# Minibinder contacts with an archaeal sensor histidine kinase

A tryptophan, with its broad aromatic ring, was the most distinctive residue of the site studied here. It lay on a helix of the target, an archaeal sensor histidine kinase (possibly a single domain of the protein), among tyrosines, histidines and charged side chains. The binder was a helical miniprotein of 67 residues.

Target sequence: MAFTSASLDELLEMIGPEISSEEHVLTSTDDCNLWVRQYTGRVVEPMLSKIEGIADIMEIVSPLQHALDNTYHRAYDSEQGREVKVRHVFGQKGYLVQIIDEGKGFEPEPIIKAFQEGKEQRYAHYNYNGWMFRTLNKNDILARIDSSTKPPTGTTVSIAYLYKTP

Starting binder sequence: MTDKELADGVEKLLGMAAQEPAAIEKAVRAFIDTVSPEDRETVREILEEAGMPDHPAVQILYKVLNE

Predicted starting complex, target first:
């Protein structure tokens, strides 16, 4: 099934007791691209072999890139200087990453339902949210999207990865 | 290739925006080599609908398609 029905609290419970957390503030598309490169080398490469159900590093990196592209290219209409927050929670059984913007928001539920029912349009399309949804839907990963068009506006994409059981 | 398969291929390439340009180009060429001339027009339509002309992978895709 596309996208998890688990709440954020349930995802945090699934990754186990927290070891540490980090928050990074990004203010440009260049910041986002640099962060993805550093994150790939620092976090993803060392842990890739212990993540359940993942065979290819791009199964982790590509959804993050699309979620970040969605912030600047769509939520902020390419305006540089606006803040994107990346929250990273390391648990004993897995980890969770969140990408948080303060853009205009949208209603994700009709789009998620369309992907779950196989009724997405070719491209899904746009110019923005469709690529993010396609990436998250294909991998059947533990992802949720929370968005508000009412102040405080913005979108949070939360993705959890679980470690293999020994 | 189906339209879904073409869109999936483009999606993977767009996910590489933070990678080195040479790595992006290598992946783009490998993808386009699998795409028939007729289906390359569908790839152009996908890129136009995406509306991200500044995106590093989009720029490289157009470069290779226009060769």
């Amino acid at each position: 099934m596309a996208f998890t029905s688990a709440s954020l609290d349930e995802l945090l419970e699934m990754i186990g007791p927290e070891i540490s957390s980090e928050e990074h503030v990004l203010t440009s598309t260049d910041d986002c691209n640099l962060w993805v490169r550093q994150y790939t080398g620092r976090v993803v490469e060392p842990m890739l072999s212990k993540i359940e159900g993942i065979a290819d590093i791009m199964e982790i990196v590509s959804p993050l890139q699309h979620a970040l592209d969605n912030t600047y290219h769509r939520a902020y209409d390419s305006e540089q200087g606006r803040e994107v927050k990346v929250r990273h929670v390391f648990g004993q059984k897995g980890y969770l990453v969140q990408i948080i913007d303060e853009g205009k928001g949208f209603e994700p539920e009709p789009i998620i339902k369309a992907f779950q029912e196989g009724k997405e349009q070719r491209y899904a399309h746009y110019n923005y949210n469709g690529w993010m949804f396609r990436t998250l839907n294909k991998n059947d990963i533990l992802a949720r999207i929370d968005s508000s068009t009412k102040p405080p506006t913005g979108t949070t994409v939360s993705i959890a990865y679980l470690y293999k059981t020994p | 290739m189906t339209d879904k398969e073409l869109a999936d291929g483009v999606e993977k390439l767009l996910g590489m925006a933070a990678q080195e340009p040479a790595a992006i180009e290598k992946a783009v060429r490998a993808f386009i080599d699998t795409v028939s001339p007729e289906d390359r027009e569908t790839v152009r339509e996908i890129l136009e609908e995406a509306g991200m002309p500044d995106h590093p992978a989009v720029q490289i895709l157009y470069k290779v398609l226009n060769e």

The structures were computed, and every effect on binding came from a model's assessment of the predicted interface rather than from measurement. Each variant was made from the best design so far and compared with it.

In the starting model, the binder's first helix lay against the target's H66 and the tryptophan, W131. The loop after that helix reached the target's N33, V36, R37 and Q65, while the binder's third helix met the target's Y123 and another part of W131.

## The loop after the first helix

The first variant carried A18S. The binder's A18 rested against the target's N33 and V36, and its backbone formed hydrogen bonds with R37 and Q65. Predicted binding was essentially unchanged, and the starting design was kept. Serine preserved those contacts and added a hydrogen bond to the target's Q65, while a distant salt bridge between binder D3 and target R122 disappeared. There seemed to be room for a hydroxyl, but a new hydrogen bond often does little more than replace one to water.

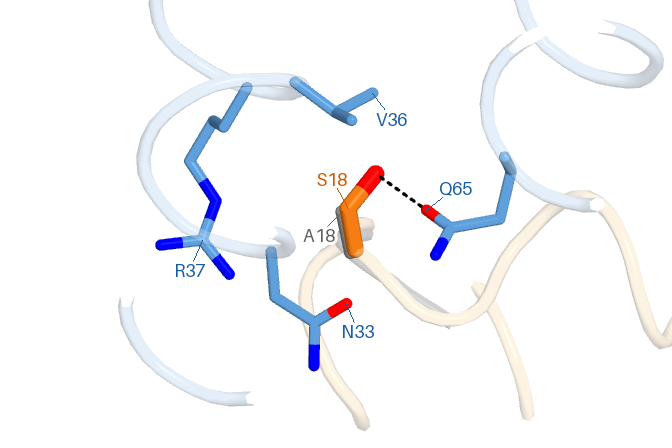
The binder's A18S substitution beside target N33, V36, R37 and Q65, with the old side chain in gray, the new one in orange and the target's residues in blue. Dashes in these pictures mark polar contacts in a single prediction; a bond that most other predictions lack is treated as absent in the text.

Next door, A17Y put a large aromatic ring in place of a methyl group that touched the target's Q65. This substitution was predicted to impair binding. The model could not place the variant reliably, so its contacts were unknown. One plausible explanation was that the loop ran too close to the target to accommodate a tyrosine.

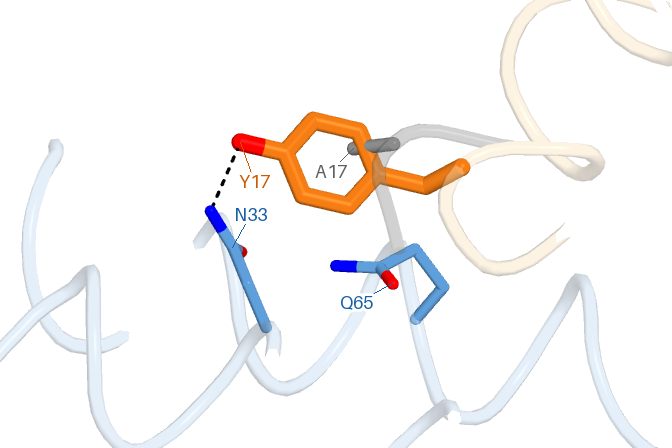
A17Y in the binder, shown with the target's N33 and Q65.

A17H replaced the same alanine, still against target Q65, with a smaller and more polar ring. The calculation disfavored it too, and again gave no dependable arrangement of the complex. Since two chemically different rings fared alike, bulk was the likelier problem, and alanine stayed.

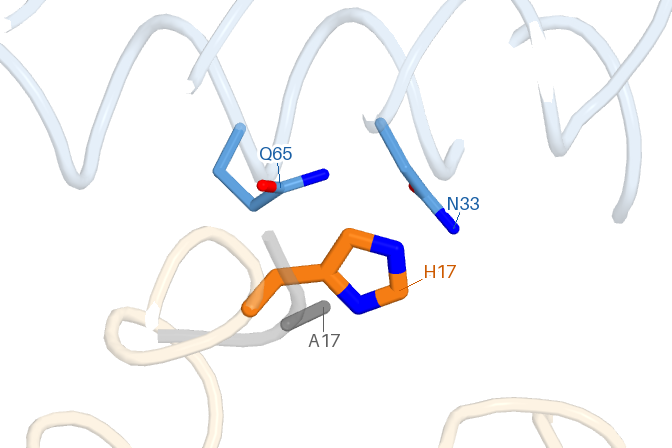
A17H in the binder, shown with the target's N33 and Q65.

## The helices around the target's W131

On the binder's third helix, E49 lay against the target's Y123, and E49A cut it back to a methyl group. The calculation showed no real preference, so the glutamate was retained. Alanine only grazed the target's R74 and Y126, and the binder's I46 also lost touch with Y123. These contacts with the tyrosine apparently contributed little in the starting pose.

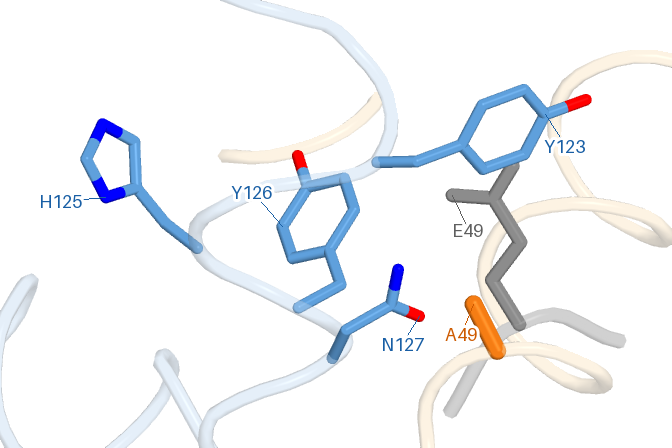
The binder's E49A substitution near target Y123, H125, Y126 and N127.

L14F enlarged a residue of the binder's first helix that sat against the target's H66 and W131. Binding was predicted to stay about the same, and the substitution was not adopted. Phenylalanine touched the same two rings. Elsewhere, binder E49 moved from target Y123 to H125, binder I46 left Y123, and the salt bridge from binder D3 to target R122 was lost. The position seemed to accept either hydrophobic side chain, with no net gain from aromatic character.

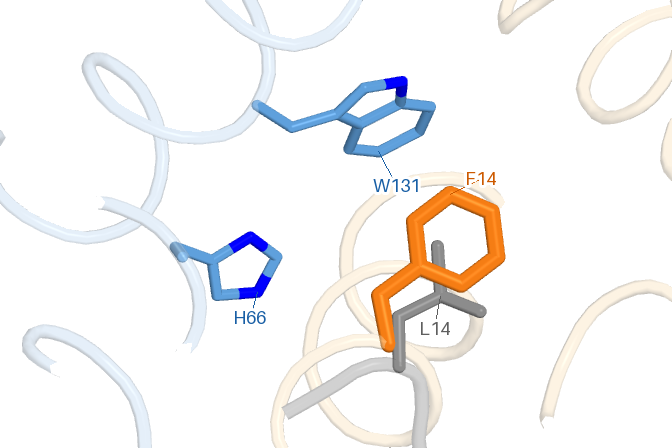
L14F in the binder, with the target's H66 and W131.

With L14K, the leucine against target H66 and W131 gave way to a flexible, positively charged side chain. The calculation disfavored this variant and left its position on the target uncertain. Set beside the tolerated phenylalanine, the result suggested that the spot needed a nonpolar surface. A lysine there would probably have given up water around its charge without finding an acidic partner.

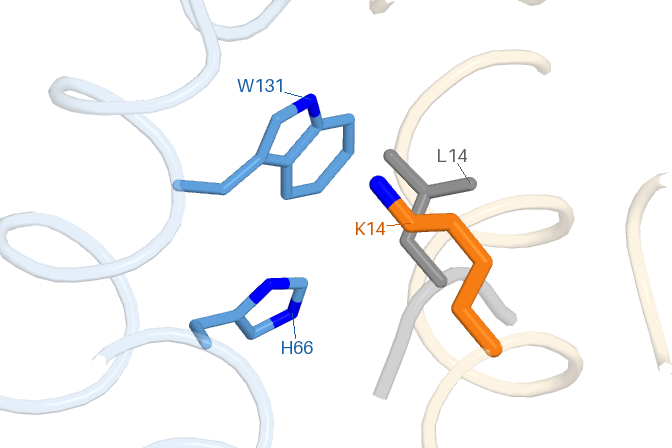
L14K in the binder, with the target's H66 and W131.

V10T/M16P changed two residues of the binder's first helix. V10 had been in contact with the target's W131, whereas M16 only brushed M58. Together the substitutions were predicted to impair binding, and no trustworthy pose emerged. Threonine brings a hydroxyl to a nonpolar contact, and proline lacks the backbone NH that a helix uses for hydrogen bonding. Either could have been responsible, as neither was tried alone.

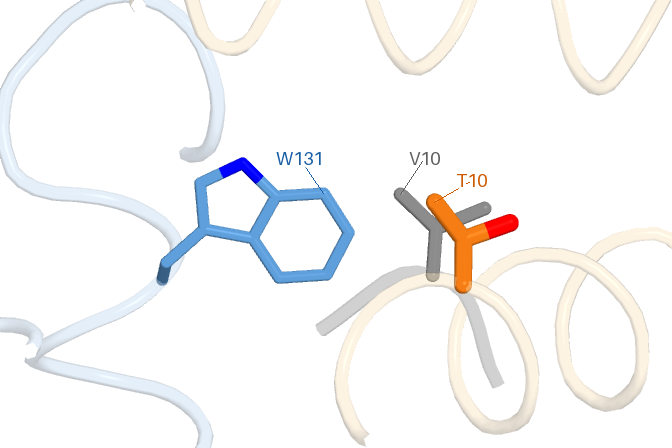
The V10T substitution of the binder's V10T/M16P variant, with the target's W131.

E11K reversed the charge of a well-connected binder residue. E11 lay against the target's H66, W131 and T135, formed a salt bridge with K138, and made hydrogen bonds to T135 and, through its backbone, to H66. The prediction was for weaker binding. The complex could not be modelled with confidence, but a positive charge near the target's K138 and R134 would be expected to meet repulsion. That argued against lysine without establishing that an acid was required.

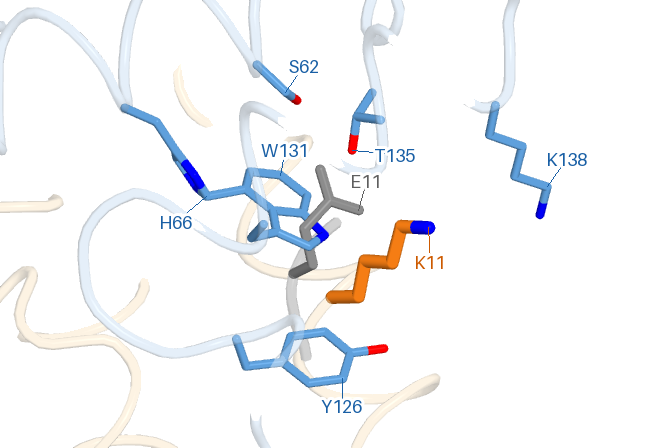
The binder's E11K substitution among target H66, W131, T135 and K138.

In the loop after the binder's third helix, G51V added a branched side chain to a residue that scarcely reached the target's R74. The calculation was indifferent, and glycine remained. Valine made the same marginal contact, which suggested that the position lay too far out for added hydrophobic surface to be useful.

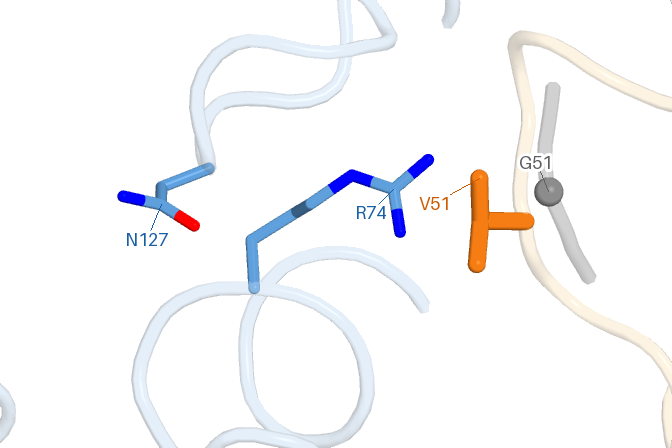
G51V in the binder, near the target's R74 and N127.

Another binder glycine, in the first helix, was replaced in G15K. It lay within light contact of the target's M58, V61, S62, Q65 and H66. The lysine variant was disfavored by the calculation and had no reliable placement. A glycine surrounded so closely may mark a spot where the backbone itself approaches the target, leaving no room for a long side chain.

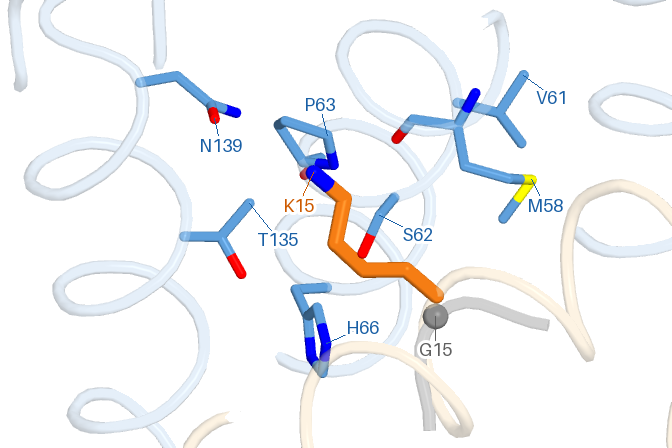
The binder's G15K variant laid onto the earlier design's pose, with target residues including M58, V61, S62 and H66.

I46L moved the branch point of a side chain on the binder's third helix, where isoleucine touched the target's Y123 and W131. The substitution was predicted to improve binding, and this variant became the best design so far. Leucine kept the contact with W131 and met the target's R122 in place of Y123. Because the two residues have the same size and similar hydrophobicity, the gain probably came from shape, or from leucine's greater preference for a helix.

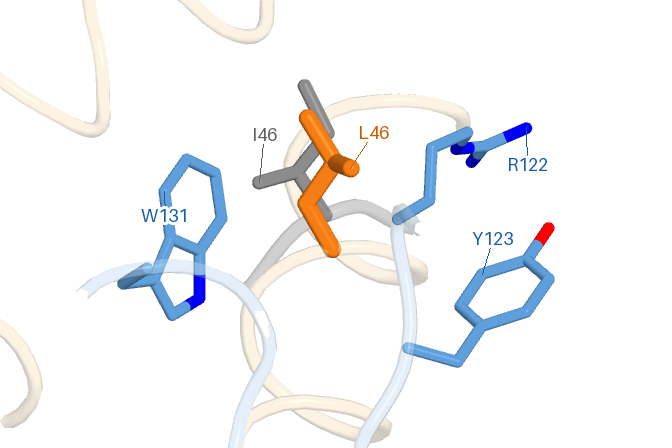
I46L in the binder, beside the target's R122, Y123 and W131.

On that background, E11I/M52E removed an acid from the binder's first helix and introduced one in the loop after the third. E11 now formed salt bridges with the target's R134 and K138, lay against W131, R134 and T135, and made hydrogen bonds to T135 and H66. The binder's M52 rested on the target's H73. The calculation strongly favored the pair, and both substitutions were carried forward.

The binder shifted on the target. Its I11 kept the backbone hydrogen bond to H66 and nestled against the target's H66, W131 and R134, while its E52 only skimmed Y128 and W131. Binder K12 gained a salt bridge with target D56 and a contact with M58, and binder D8 came to rest against target R134. The binder's A7 and V10 left W131, and its K4 lost a backbone hydrogen bond to R134. A nonpolar side chain may have suited the rings and the hydrocarbon stem of the arginine better than a carboxylate did. However, the effect of E11I could not be separated from that of M52E or from the change in pose.

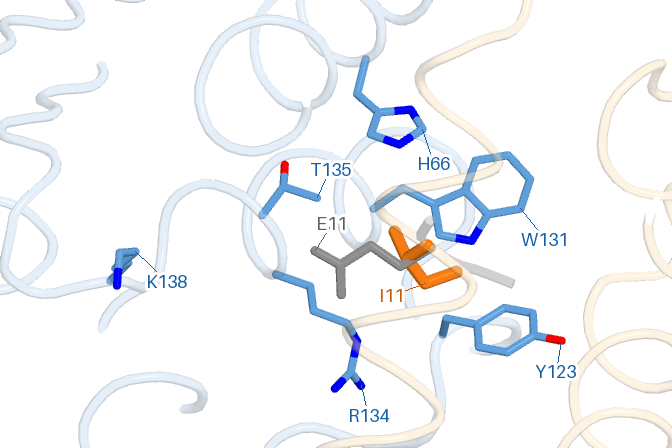
The E11I substitution of the binder's E11I/M52E variant, with target residues including H66, W131, R134 and K138.

In the new best design so far, A50 of the binder's third helix touched the target's W131, and A50R gave it a long, charged side chain. A large loss of binding was predicted. Arginine still lay against W131, so the contacts alone did not explain the result. Although arginine can interact well with an aromatic ring, its length or the cost of partly burying its charge may have outweighed that here.

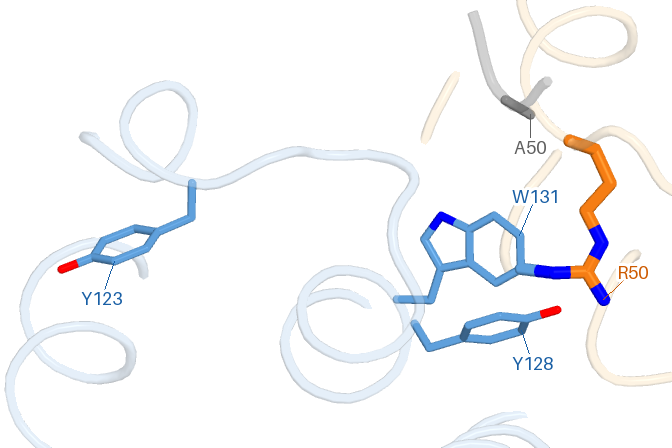
The binder's A50R substitution near target Y123, Y128 and W131.

I11M/A50F altered two binder residues that both touched the target's W131, with I11 also meeting H66 and R134. This combination was heavily disfavored by the calculation. Methionine kept W131 and the backbone hydrogen bond to H66, but traded close contact with the target's H66 and R134 for Y128. Phenylalanine lay against the target's A124 and no longer against W131. Both side chains were hydrophobic, so a poorer fit seemed the likely cause, though the loss could not be assigned to either one.

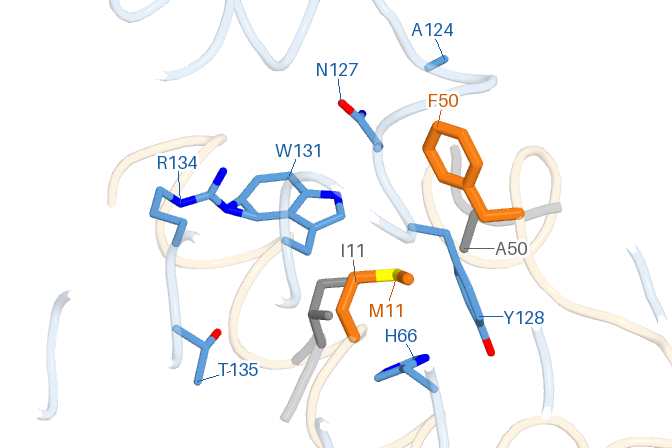
I11M and A50F in the binder, with target residues including H66, A124, Y128, W131 and R134.

## The loop facing the target's V36 and T40

The binder's Q19 lay against the target's T40 and formed a hydrogen bond with it. Q19E exchanged its amide for a carboxylate of nearly the same shape. The substitution was predicted to impair binding severely, and the model found no convincing pose. Glutamine can both donate and accept hydrogen bonds, whereas glutamate can only accept them and is more costly to remove from water. Either difference could have mattered, and the target's nearby R37 apparently did not compensate.

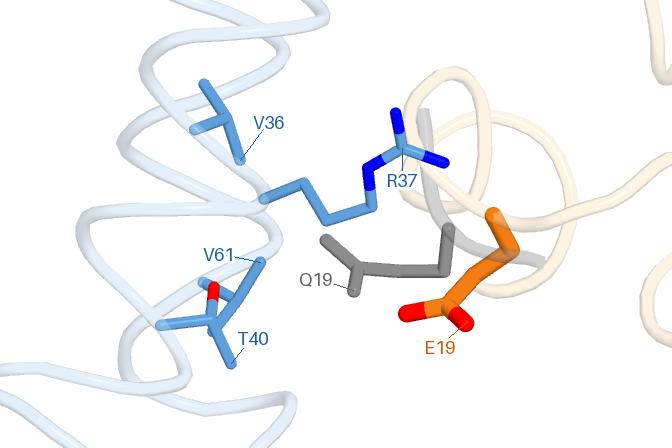
The binder's Q19E substitution beside target V36, R37, T40 and V61.

A18P returned to the binder alanine that touched the target's N33 and V36 and made a backbone hydrogen bond to R37. The calculation went sharply against this variant, whose placement was also uncertain. Serine had been tolerated here in the starting design, which pointed to the backbone as the sensitive feature. Proline restricts backbone angles and removes the NH group, and it may have kept the loop from lying along the target.

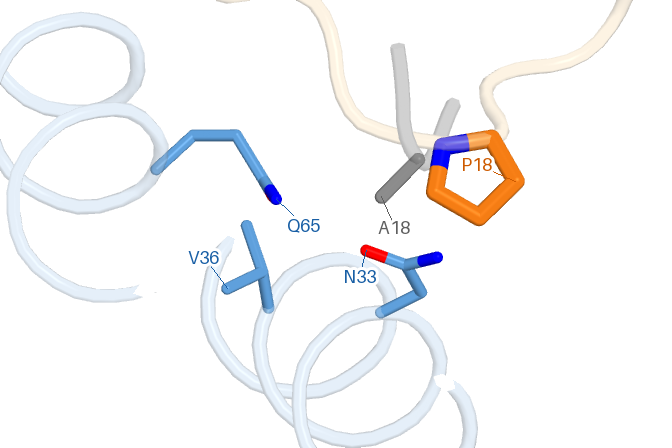
A18P in the binder, with the target's N33, V36 and Q65.

## The ends of the first and third helices

Near the start of the binder's first helix, K4N replaced a lysine that made only glancing contact with the target's E120 and R134. Predicted binding hardly moved, and lysine was kept. Asparagine was similarly loose beside the target's E120, Q121 and R134. Exposure to water probably made the charge at this position unimportant.

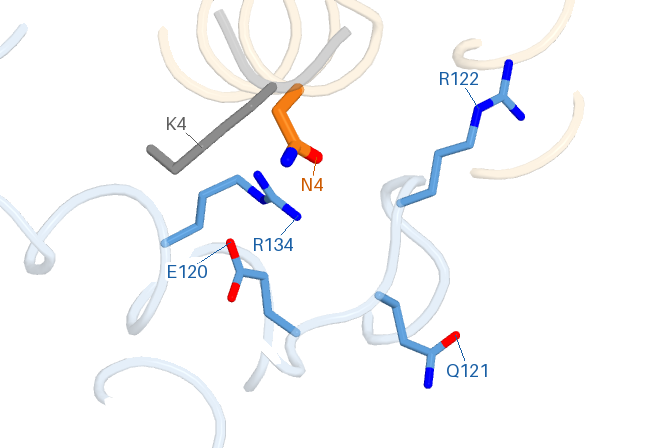
The binder's K4N substitution near target E120, Q121, R122 and R134.

G51D placed an acid just beyond the binder's third helix, where the glycine by then had no consistent contact with the target. The calculation neither favored nor disfavored it, and it was not carried forward. Aspartate also stayed clear of the target. Binder D3 and L46 picked up contacts with target R122, without net benefit. As with valine earlier, the side chain seemed to lie outside the effective interface.

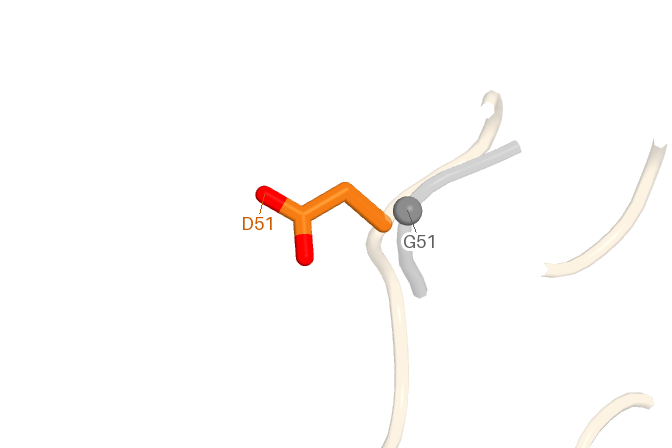
G51D in the binder, with no target residue close enough to be drawn.

A50I put a branched hydrocarbon in place of the binder alanine against the target's W131. The variant was favored by the calculation and became the best design so far. Isoleucine touched the same tryptophan, and probably covered more of its ring. The position appeared to suit a compact nonpolar side chain, a reading consistent with the poor showing of arginine and of the double variant containing phenylalanine.

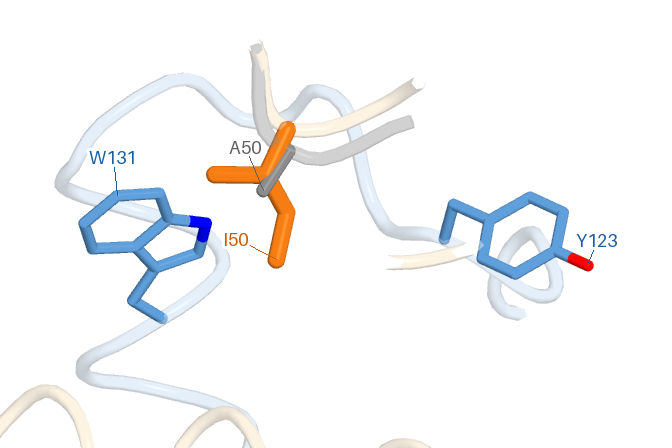
A50I in the binder, beside the target's Y123 and W131.

## The interface as a whole

The A50I variant was the best design overall. It carried E11I/I46L/A50I/M52E, had a confidently modelled interface, and was predicted to bind far better than the starting design.

Final binder sequence: MTDKELADGVIKLLGMAAQEPAAIEKAVRAFIDTVSPEDRETVRELLEEIGEPDHPAVQILYKVLNE

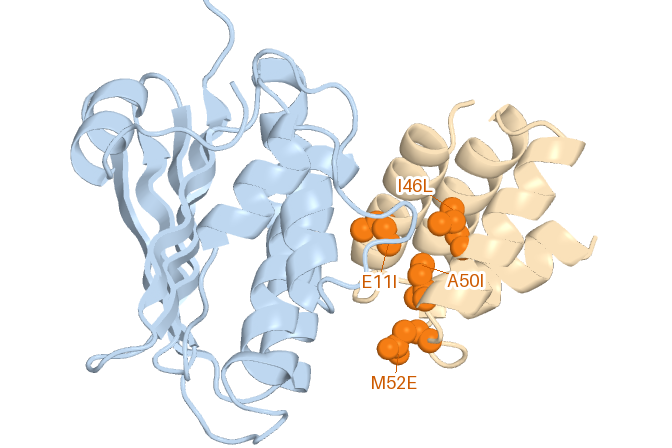
The whole final complex, with the target in pale blue, the binder in pale orange and the side chains that differ from the start as orange spheres.

The predictions favored a binder that surrounded the target's W131 with well-fitted nonpolar side chains, supplied here by I11, L14 and I50. The evidence was direct for isoleucine at binder position 50, whereas I11 was favored only in company with E52. Position 14 accepted leucine or phenylalanine. At position 46, which finally lay against the target's Y123, leucine was preferred to isoleucine.

Around this center, the model paired binder D8 with target R134 and binder K12 with target D56 and E59, while binder L13, M16 and A27 covered the target's M58. None of those binder positions was tested alone. Along the binder's loop, the predictions favored a small residue at 17, alanine or serine at 18, and a neutral glutamine at 19 against the target's T40. Binder positions 4, 49 and 51 tolerated the changes tried.

The calculation argued against positive charge at binder positions 11, 14 and 50, a long side chain in place of G15, rings at 17, proline at 18 and an acid at 19. Above all, it favored hydrophobic side chains of suitable shape around the target's tryptophan, with small residues where the binder's backbone ran close to the surface.